The binder covers a largely helical surface of PaaC, a subunit of phenylacetate-CoA oxygenase. Alanines and leucines form a nonpolar patch there, bordered by polar side chains and the target's C-terminal tail.

The target sequence is: MSDASDDHVYLSLADGQEDGDAQWAFGTGFEDPLHGVDQSVRPGTDTAALTACLLALGDDALVGAQRLAQWCTRAPELEEEVALANIGLDLLGQARLLYARCGQVDGTGRSEDAYAYFRDPAEFRNVRLTELPNGDFAFSVTRLLALSAWRLALFGQLASAADPVLAAVAAKGVPELTYHRQFAAEWAIRLGDGTEESHRRMRAAVDAVAPWLDELFADGLFTGHPEFAVDMAAVREETEAVLRQVLTAAGLDRPEDRPAPDPMDPAPSGAEGGRPHGGGRTGEHTEHLAPLLAELQSVARAHPEATW

The starting design, a 71-residue minibinder with three helices, is: MKKILLIPSFLIYLLIRIIERYLEAPSPDEREEAIKLLKALKKLFDQLSPEDQDVIIKEVEEYIERKREER

Backbone model:
């Protein structure tokens, strides 16, 4: 059963689409993944709002990709490590396109490397959930489930964004995020319905992730601008419905023993180094972001004059 | 012309981590797992242009040399 899913996940970035676009041209640039998209900035666009949206989505993807890549030393099975790395490559491709659009929209002409490698932690706008340490496999699976369910729901709406590049990135990302969510859901169910130990770890993972979820649905970044056409209440409803369905199937739904979390007063768990109050969307990060970025940016910052 | 593209730099990072995992493996079984990861990543590497492949190899070799000097 998992073998058929693994085959498609392993090849998602490398093969591209079913149309036989099997090659990526890293750095050589003859194929434009946004081919046919009008990349001009529409007159009257709120460029500050669009840039903030693009940057936040890029930062979520880049930081998430880095955390997935770090599993190369710790995953419990080989197929999981490769699958997590491939999911990370999908997110990295999204980040590349989103950062390139930032340079077009803000008028600087900067490429994706300026945003990815040469900003300090306070300039990053990722949600704090993305930057938390990987923990055990249960934590990482639960985080991936929450992030992919949220990002898929959001990209489904952003495919109708007025900015044609943002819309195209979102539309291209929908099938990728569909596979990410499916992978995480399948593992959550296996671990929840597995041994007593794996069930216990999944329950702890759900409790550890829950306080960080409200940050995903912050209104000011994706709403209030006609260009985005985002209904954040619908995004939240779809995300929470997926989480409830998966956790119920995993045997993790215990409503009689646990009160519903209060959005205004979430219970902190595993957050000694960070606070759920405030937010990465405004540059307030946990202590975990700076070391992660130092590792992520090390190659580029050691060779600032390098050309590829 | 300080252009370090995002995806090749990320692949360099992955290769370095897996090579370190191989070198630090405490048992033959754990070393074999690292070899399987390298083989899987090689399939992705083989799909890159020859120019990108050469850049990645050069940067990985230079990084490994610097890390040996630091240890």
């Amino acid at each position: 059963m998992s073998d058929a899913s693994d085959d498609h996940v392993y090849l998602s970035l490398a093969d591209g689409q079913e149309d036989g676009d099997a090659q990526w041209a890293f750095g050589t640039g003859f194929e434009d993944p946004l081919h046919g998209v009008d990349q001009s900035v529409r007159p009257g666009t709120d460029t500050a709002a669009l840039t903030a949206c693009l940057l936040a989505l890029g930062d979520d993807a880049l930081v998430g990709a880095q955390r997935l890549a770090q599993w190369c030393t710790r995953a419990p099975e080989l197929e999981e490590e490769v699958a997590l790395a491939n999911i990370g490559l999908d997110l990295l491709g999204q980040a590349r396109l989103l950062y390139a659009r930032c340079g077009q929209v803000d008028g600087t002409g900067r490429s994706e490397d300026a945003y990815a490698y040469f900003r300090d932690p306070a300039e990053f706008r990722n949600v704090r959930l993305t930057e938390l340490p990987n923990g055990d496999f249960a934590f990482s699976v639960t985080r991936l489930l929450a992030l992919s369910a949220w990002r898929l729901a959001l990209f489904g709406q952003l495919a109708s964004a007025a900015d044609p590049v943002l819309a195209a990135v979102a539309a291209k990302g929908v099938p990728e995020l569909t596979y990410h969510r499916q992978f995480a859901a399948e593992w959550a169910i296996r671990l929840g319905d597995g041994t007593e130990e794996s069930h216990r770890r999944m329950r702890a993972a759900v409790d550890a992730v829950a306080p960080w979820l409200d940050e995903l649905f912050a209104d000011g970044l994706f709403t209030g601008h006609p260009e985005f056409a985002v209904d954040m209440a619908a995004v939240r409803e779809e995300t929470e419905a997926v989480l409830r369905q998966v956790l119920t199937a995993a045997g993790l739904d215990r409503p009689e023993d646990r009160p519903a979390p209060d959005p205004m007063d979430p219970a902190p768990s595993g957050a000694e180094g960070g606070r759920p109050h405030g937010g990465g969307r405004t540059g307030e990060h946990t202590e975990h972001l700076a070391p992660l970025l130092a590792e992520l940016q090390s190659v580029a910052r050691a060779h600032p004059e390098a050309t590829w | 012309m300080k252009k370090i593209l995002l995806i090749p730099s990320f692949l360099i990072y992955l290769l370095i981590r897996i090579i370190e995992r191989y070198l630090e493996a405490p048992s033959p079984d754990e070393r074999e797992e690292a070899i399987k990861l390298l083989k899987a990543l090689k399939k992705l590497f083989d799909q890159l242009s020859p120019e990108d492949q050469d850049v990645i190899i050069k940067e990985v070799e230079e990084y490994i040399e610097r890390k040996r000097e630091e240890r």

All structures and effects described here are computed, and none has been confirmed by experiment. Each variant is compared with the parent sequence, meaning the best design so far. Substituted residues belong to the binder, and the partners they touch belong to the target.

The first variant combines Ile4Glu and Leu6Ala. Ile4, in the binder's opening loop, rests on Trp308, while Leu6, in its first helix, lies against Leu92, Ala95, Arg96 and Tyr117. The predicted effect is strongly negative. No reliable binding mode emerges, perhaps because alanine leaves a cavity, although the new charge may also contribute.

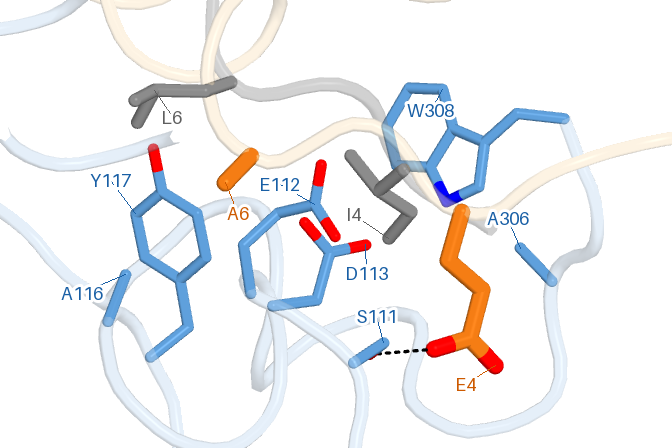
Ile4Glu and Leu6Ala near target Asp113, Tyr117 and Trp308, with old side chains gray, new ones orange and target residues blue. Throughout, dashed lines are the polar contacts of just the one model drawn; some don't hold up in repeat predictions, and the text doesn't count them.

Ile4Thr changes the same Trp308 contact, alongside Glu51Arg at a third-helix position with no stable partner. This variant comes out ahead in the prediction and becomes the parent sequence. Thr4 hydrogen-bonds to Glu112 and touches Asp113, while Arg51 lies against Trp308 and bonds to the backbone of Thr307 and Trp308. Either set of polar contacts could explain the gain.

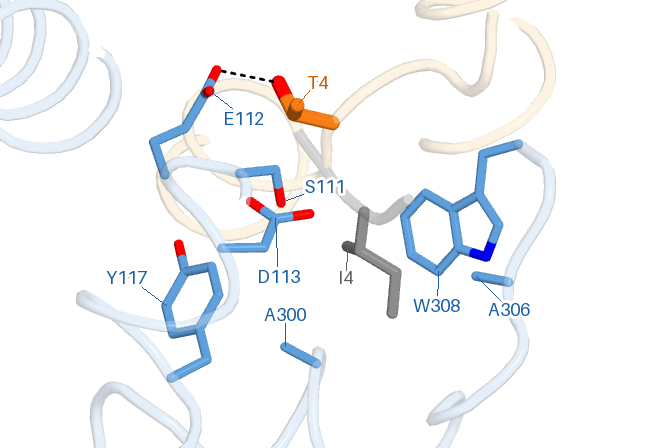
Ile4Thr with target Glu112, Asp113 and Trp308.

Leu6Trp is paired with Arg21Ser. Leu6 contacts Leu92, Arg96 and Tyr117; Arg21, further along the first helix, forms a salt bridge with Glu81 and bonds to the Cys72 backbone. The result is a far poorer predicted binder, with no dependable placement. Tryptophan may be too bulky, and serine cannot form the salt bridge.

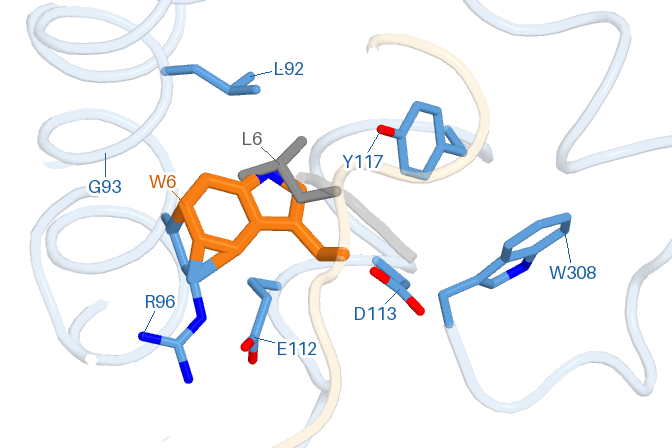
Leu6Trp among target Leu92, Arg96 and Tyr117.

Ser9Asn and Tyr13Val alter the first helix, where Ser9 touches Tyr117 and Tyr13 meets Gln66 and Ala69 while hydrogen-bonding to Glu295. The modelled interaction gets weaker. The binder shifts and Asn9 adds a bond to the Leu296 backbone, but Val13 only grazes Gln66, probably being too short to replace the ring.

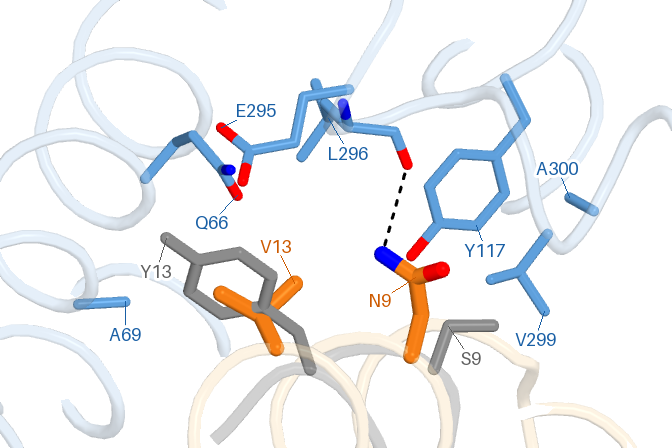
Ser9Asn and Tyr13Val near target Gln66, Tyr117, Glu295 and Leu296.

Phe10Tyr adds a hydroxyl to a first-helix ring lying on Ala65, Ala69, Leu89 and Leu92, while Glu59Asp shortens a third-helix residue hydrogen-bonded to His303. The prediction is essentially unchanged, so the parent sequence stays. In a shifted pose, Tyr10 bonds to the Ala85 backbone, but Asp59 scarcely reaches His303. A gain and a loss may cancel.

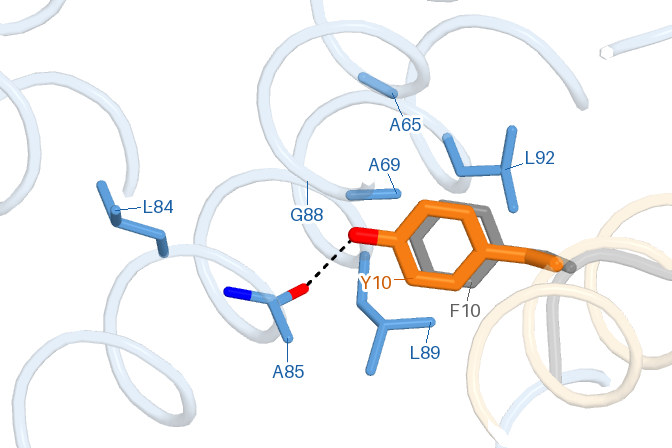
Phe10Tyr beside target Ala65, Ala85, Leu89 and Leu92.

Tyr13His and Arg51Thr replace the tyrosine bonded to Glu295 and the arginine holding Thr307 and Trp308. Together they are expected to reduce affinity. The binder moves, His13 bonds to the Glu295 backbone without reaching Gln66 or Ala69, and Thr51 has no lasting partner. Lost reach at either position could be responsible.

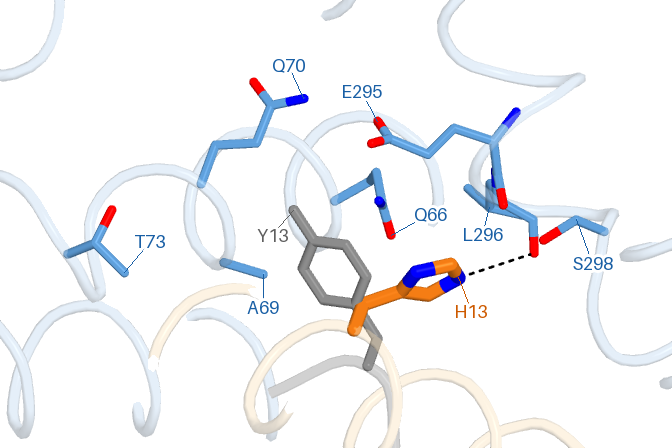
Tyr13His with target Gln66, Ala69 and Glu295.

Ile7Val trims a first-helix contact with Phe26 and Leu92, and Leu37Ser replaces a second-helix contact with Glu81. The predicted effect is neutral, and neither is kept. Val7 merely brushes Leu89 and Leu92, while Ser37 gains a hydrogen bond to Glu81 that may offset the looser packing.

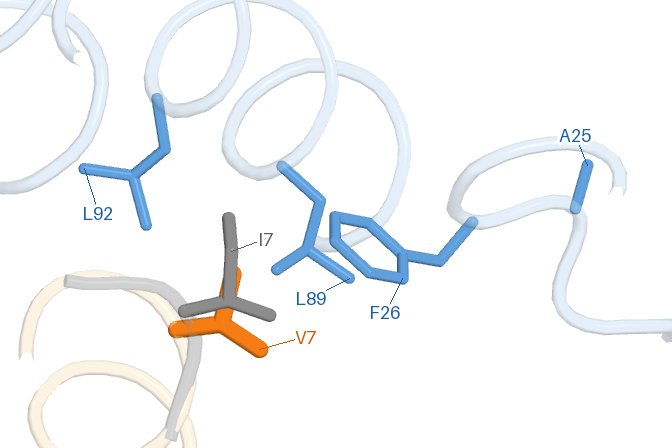
Ile7Val near target Phe26, Leu89 and Leu92.

Leu6Asn and Arg21Trp revisit the leucine beside Leu92 and Tyr117 and the arginine paired with Glu81. This variant falls far behind in the prediction and cannot be placed with confidence. Burying a polar amide is plausibly costly, as is removing the charge opposite Glu81.

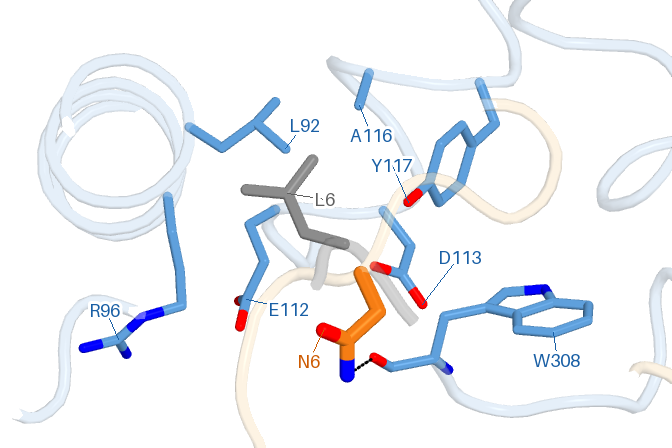
Leu6Asn among target Leu92, Arg96 and Tyr117.

Leu6Lys and Arg21Ile act on those same contacts. The modelled interaction gets much weaker, again without a trustworthy pose. Lysine has a long nonpolar stem, but its charged tip may be unwelcome near Arg96, and isoleucine cannot pair with Glu81.

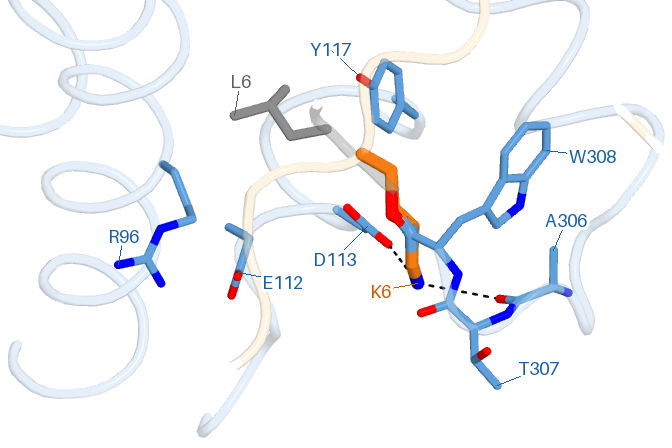
Leu6Lys near target Arg96, Asp113 and Tyr117.

Leu6Met and Arg21Lys also replace the partners of Leu92 and Glu81, respectively. The predicted effect is positive, and both enter the parent sequence. As the binder shifts, Met6 keeps Leu92, Arg96 and Tyr117 and adds Ala95, Tyr99, Glu112 and Ala116. Lys21 bonds to the Thr73 backbone, with no salt bridge. Flexible, nonpolar methionine seems to fill its pocket more fully, though its contribution is not isolated.

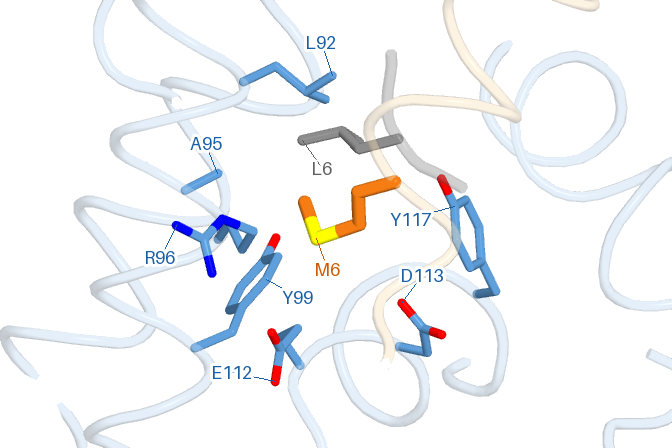
Leu6Met among target Leu92, Ala95, Tyr99 and Tyr117.

Ser9Thr changes a residue that skims Tyr117, and Leu41Asn a second-helix residue resting on Trp24. The pair is expected to reduce affinity sharply. Thr9 now sits against Tyr117, but Asn41 loses Trp24. Giving up that hydrophobic contact is a possible cause, as is threonine's poor helix propensity.

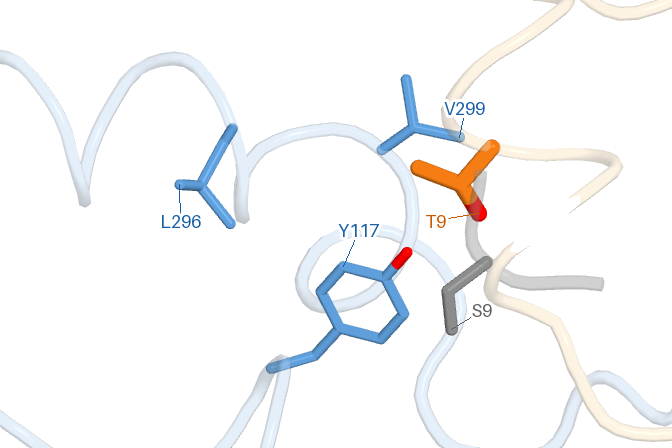
Ser9Thr with target Tyr117, Leu296 and Val299.

Leu5Tyr and Leu37Trp enlarge two leucines, one at the start of the first helix by Asp113 and Trp308, the other against Thr73, Leu78 and Glu81. The variant is a much poorer predicted binder. It is displaced, with Tyr5 faintly touching Gly27, Phe30 and Leu89, and Trp37 on Val82. The original arrangement probably lacks room for one or both rings.

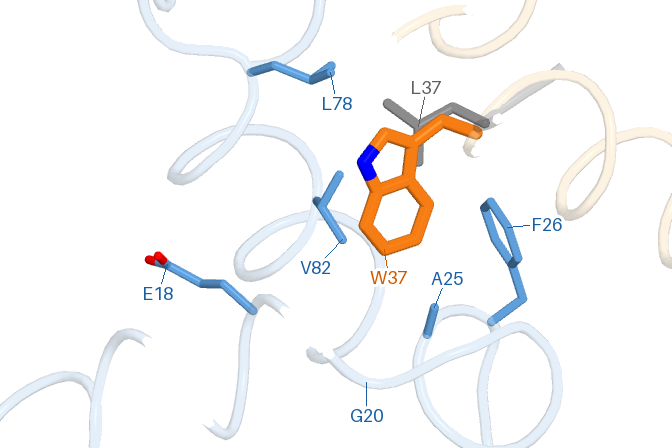
Leu37Trp near target Phe26, Leu78 and Val82, with the old binder overlaid on the new pose.

Lys21Met removes the amine from the residue bonded to Thr73, and Val55Ala shrinks a third-helix contact with Trp308. The predicted effect is negative. Both new residues still touch their partners, so the missing hydrogen bond or the smaller nonpolar surface may account for the loss.

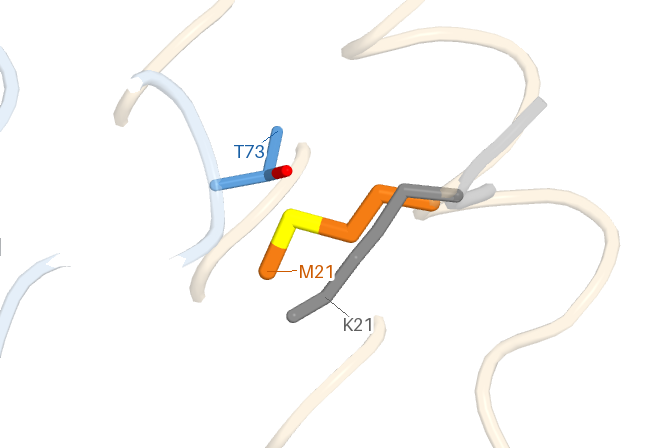
Lys21Met beside target Thr73.

Tyr13Arg replaces the ring now against Ala69, Gln70 and Glu295, while Lys43Glu reverses a second-helix charge paired with Asp19. The variant comes out behind in the prediction. Arg13 bonds to Ser298 and the Glu295 backbone, which apparently does not repay the lost ring packing and salt bridge.

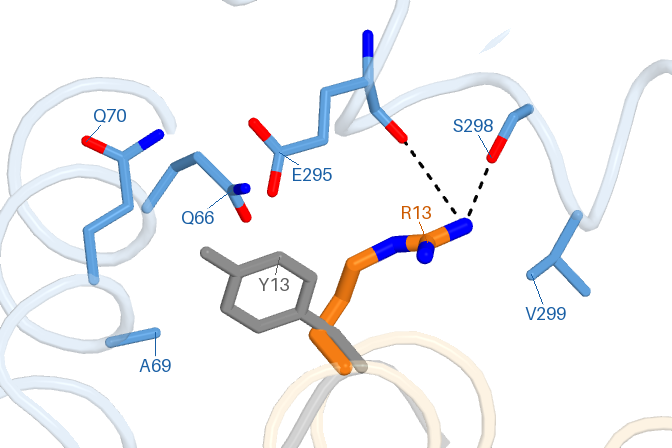
Tyr13Arg with target Ala69, Gln70, Glu295 and Ser298.

Phe10Tyr returns with Leu14Ile. Phe10 occupies the alanine and leucine patch, and Leu14, a turn away, touches Ala69 and Cys72. The modelled interaction gets stronger, and both substitutions are retained. Tyr10 preserves the packing and bonds to the backbone of Ala85 and Leu89, while Ile14 keeps the same neighbors. The hydroxyl is a plausible cause, but the earlier Tyr10 variant was neutral, so the accompanying substitution or the changed parent sequence also appears to matter.

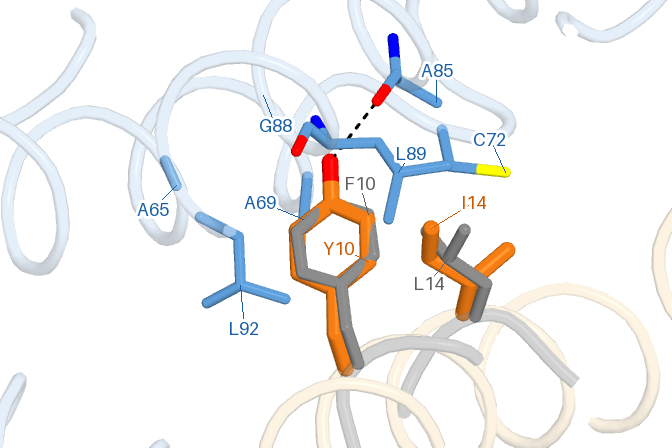
Phe10Tyr and Leu14Ile with target Ala69, Cys72, Ala85 and Leu89.

Thr4Ser alters a residue touching Arg96 and Glu112 and bonded to Asp113; Asp52Asn changes a third-helix position without a regular partner. This is a poorer predicted binder. Ser4 keeps the hydrogen bond but loses Arg96, suggesting that threonine's methyl group supplies useful packing.

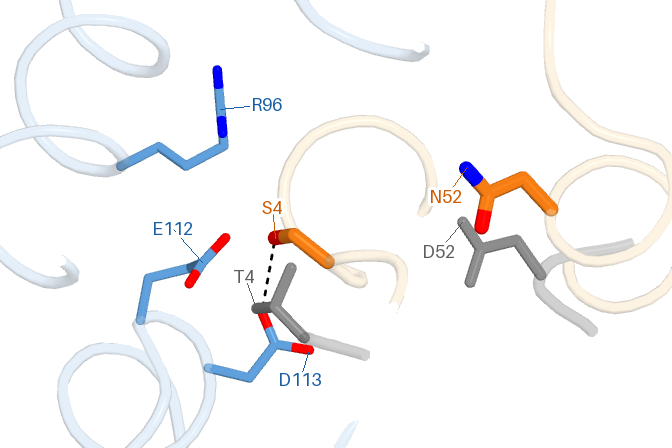
Thr4Ser and Asp52Asn, shown with target Arg96, Glu112 and Asp113.

Tyr13Asp replaces the ring bonded to Glu295, and Glu30Tyr a second-helix residue with no persistent target contact. The predicted effect is strongly negative. Asp13 bonds to Gln66 but brings its negative charge close to Glu295, making repulsion a likely cause. Tyr30 remains unengaged.

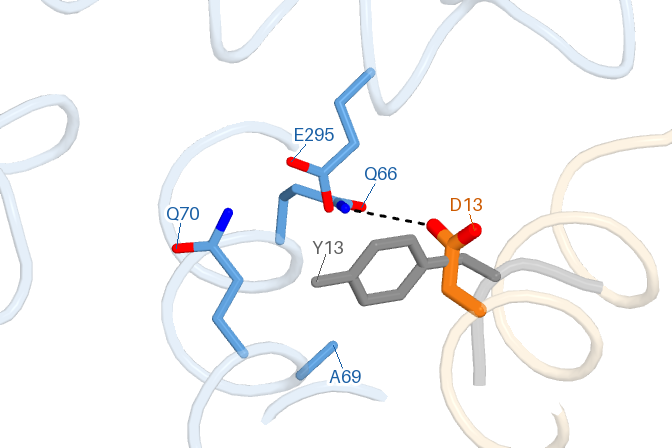
Tyr13Asp near target Gln66, Gln70 and Glu295.

The best design carries Ile4Thr, Leu6Met, Phe10Tyr, Leu14Ile, Arg21Lys and Glu51Arg. It is a far better predicted binder than the starting design, and its interface is modelled with confidence.

Its sequence is: MKKTLMIPSYLIYILIRIIEKYLEAPSPDEREEAIKLLKALKKLFDQLSPRDQDVIIKEVEEYIERKREER

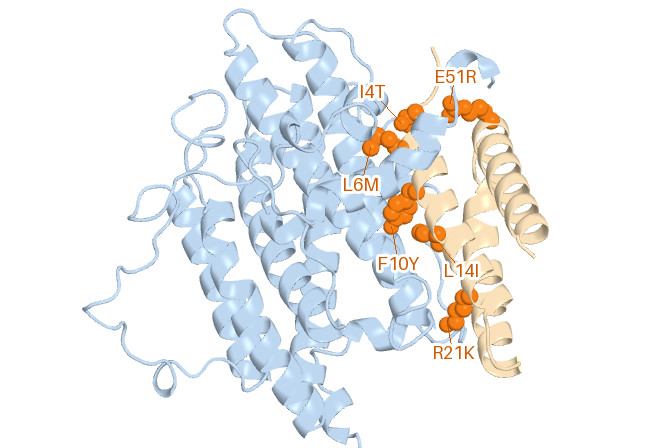
The final complex, with the target pale blue, the binder pale orange and side chains that differ from the start as orange spheres.

Against PaaC, the predictions favor an interface carried by the binder's first helix. Position 6 suits a flexible nonpolar side chain, such as methionine, between target Leu92, Tyr99 and Tyr117. Position 10 suits an aromatic ring on the nonpolar patch, where a tyrosine hydroxyl can reach the target backbone. Position 13 favors tyrosine, which both packs and hydrogen-bonds at target Glu295, and aliphatic residues at 7, 14 and 18 complete the face.

Around this helix, the favored designs have threonine at binder position 4 beside target Glu112 and Asp113, a long hydrogen-bond donor at 21, and arginine at 51, although that arginine's contacts do not persist in the final model. They also retain binder Leu41, Lys43 and Val55. The predictions discourage tiny, polar or very bulky residues at 6, replacement of Tyr13, especially by an acid, and large rings at 5 and 37 together. Because every variant changes two residues, each single-position preference remains an inference.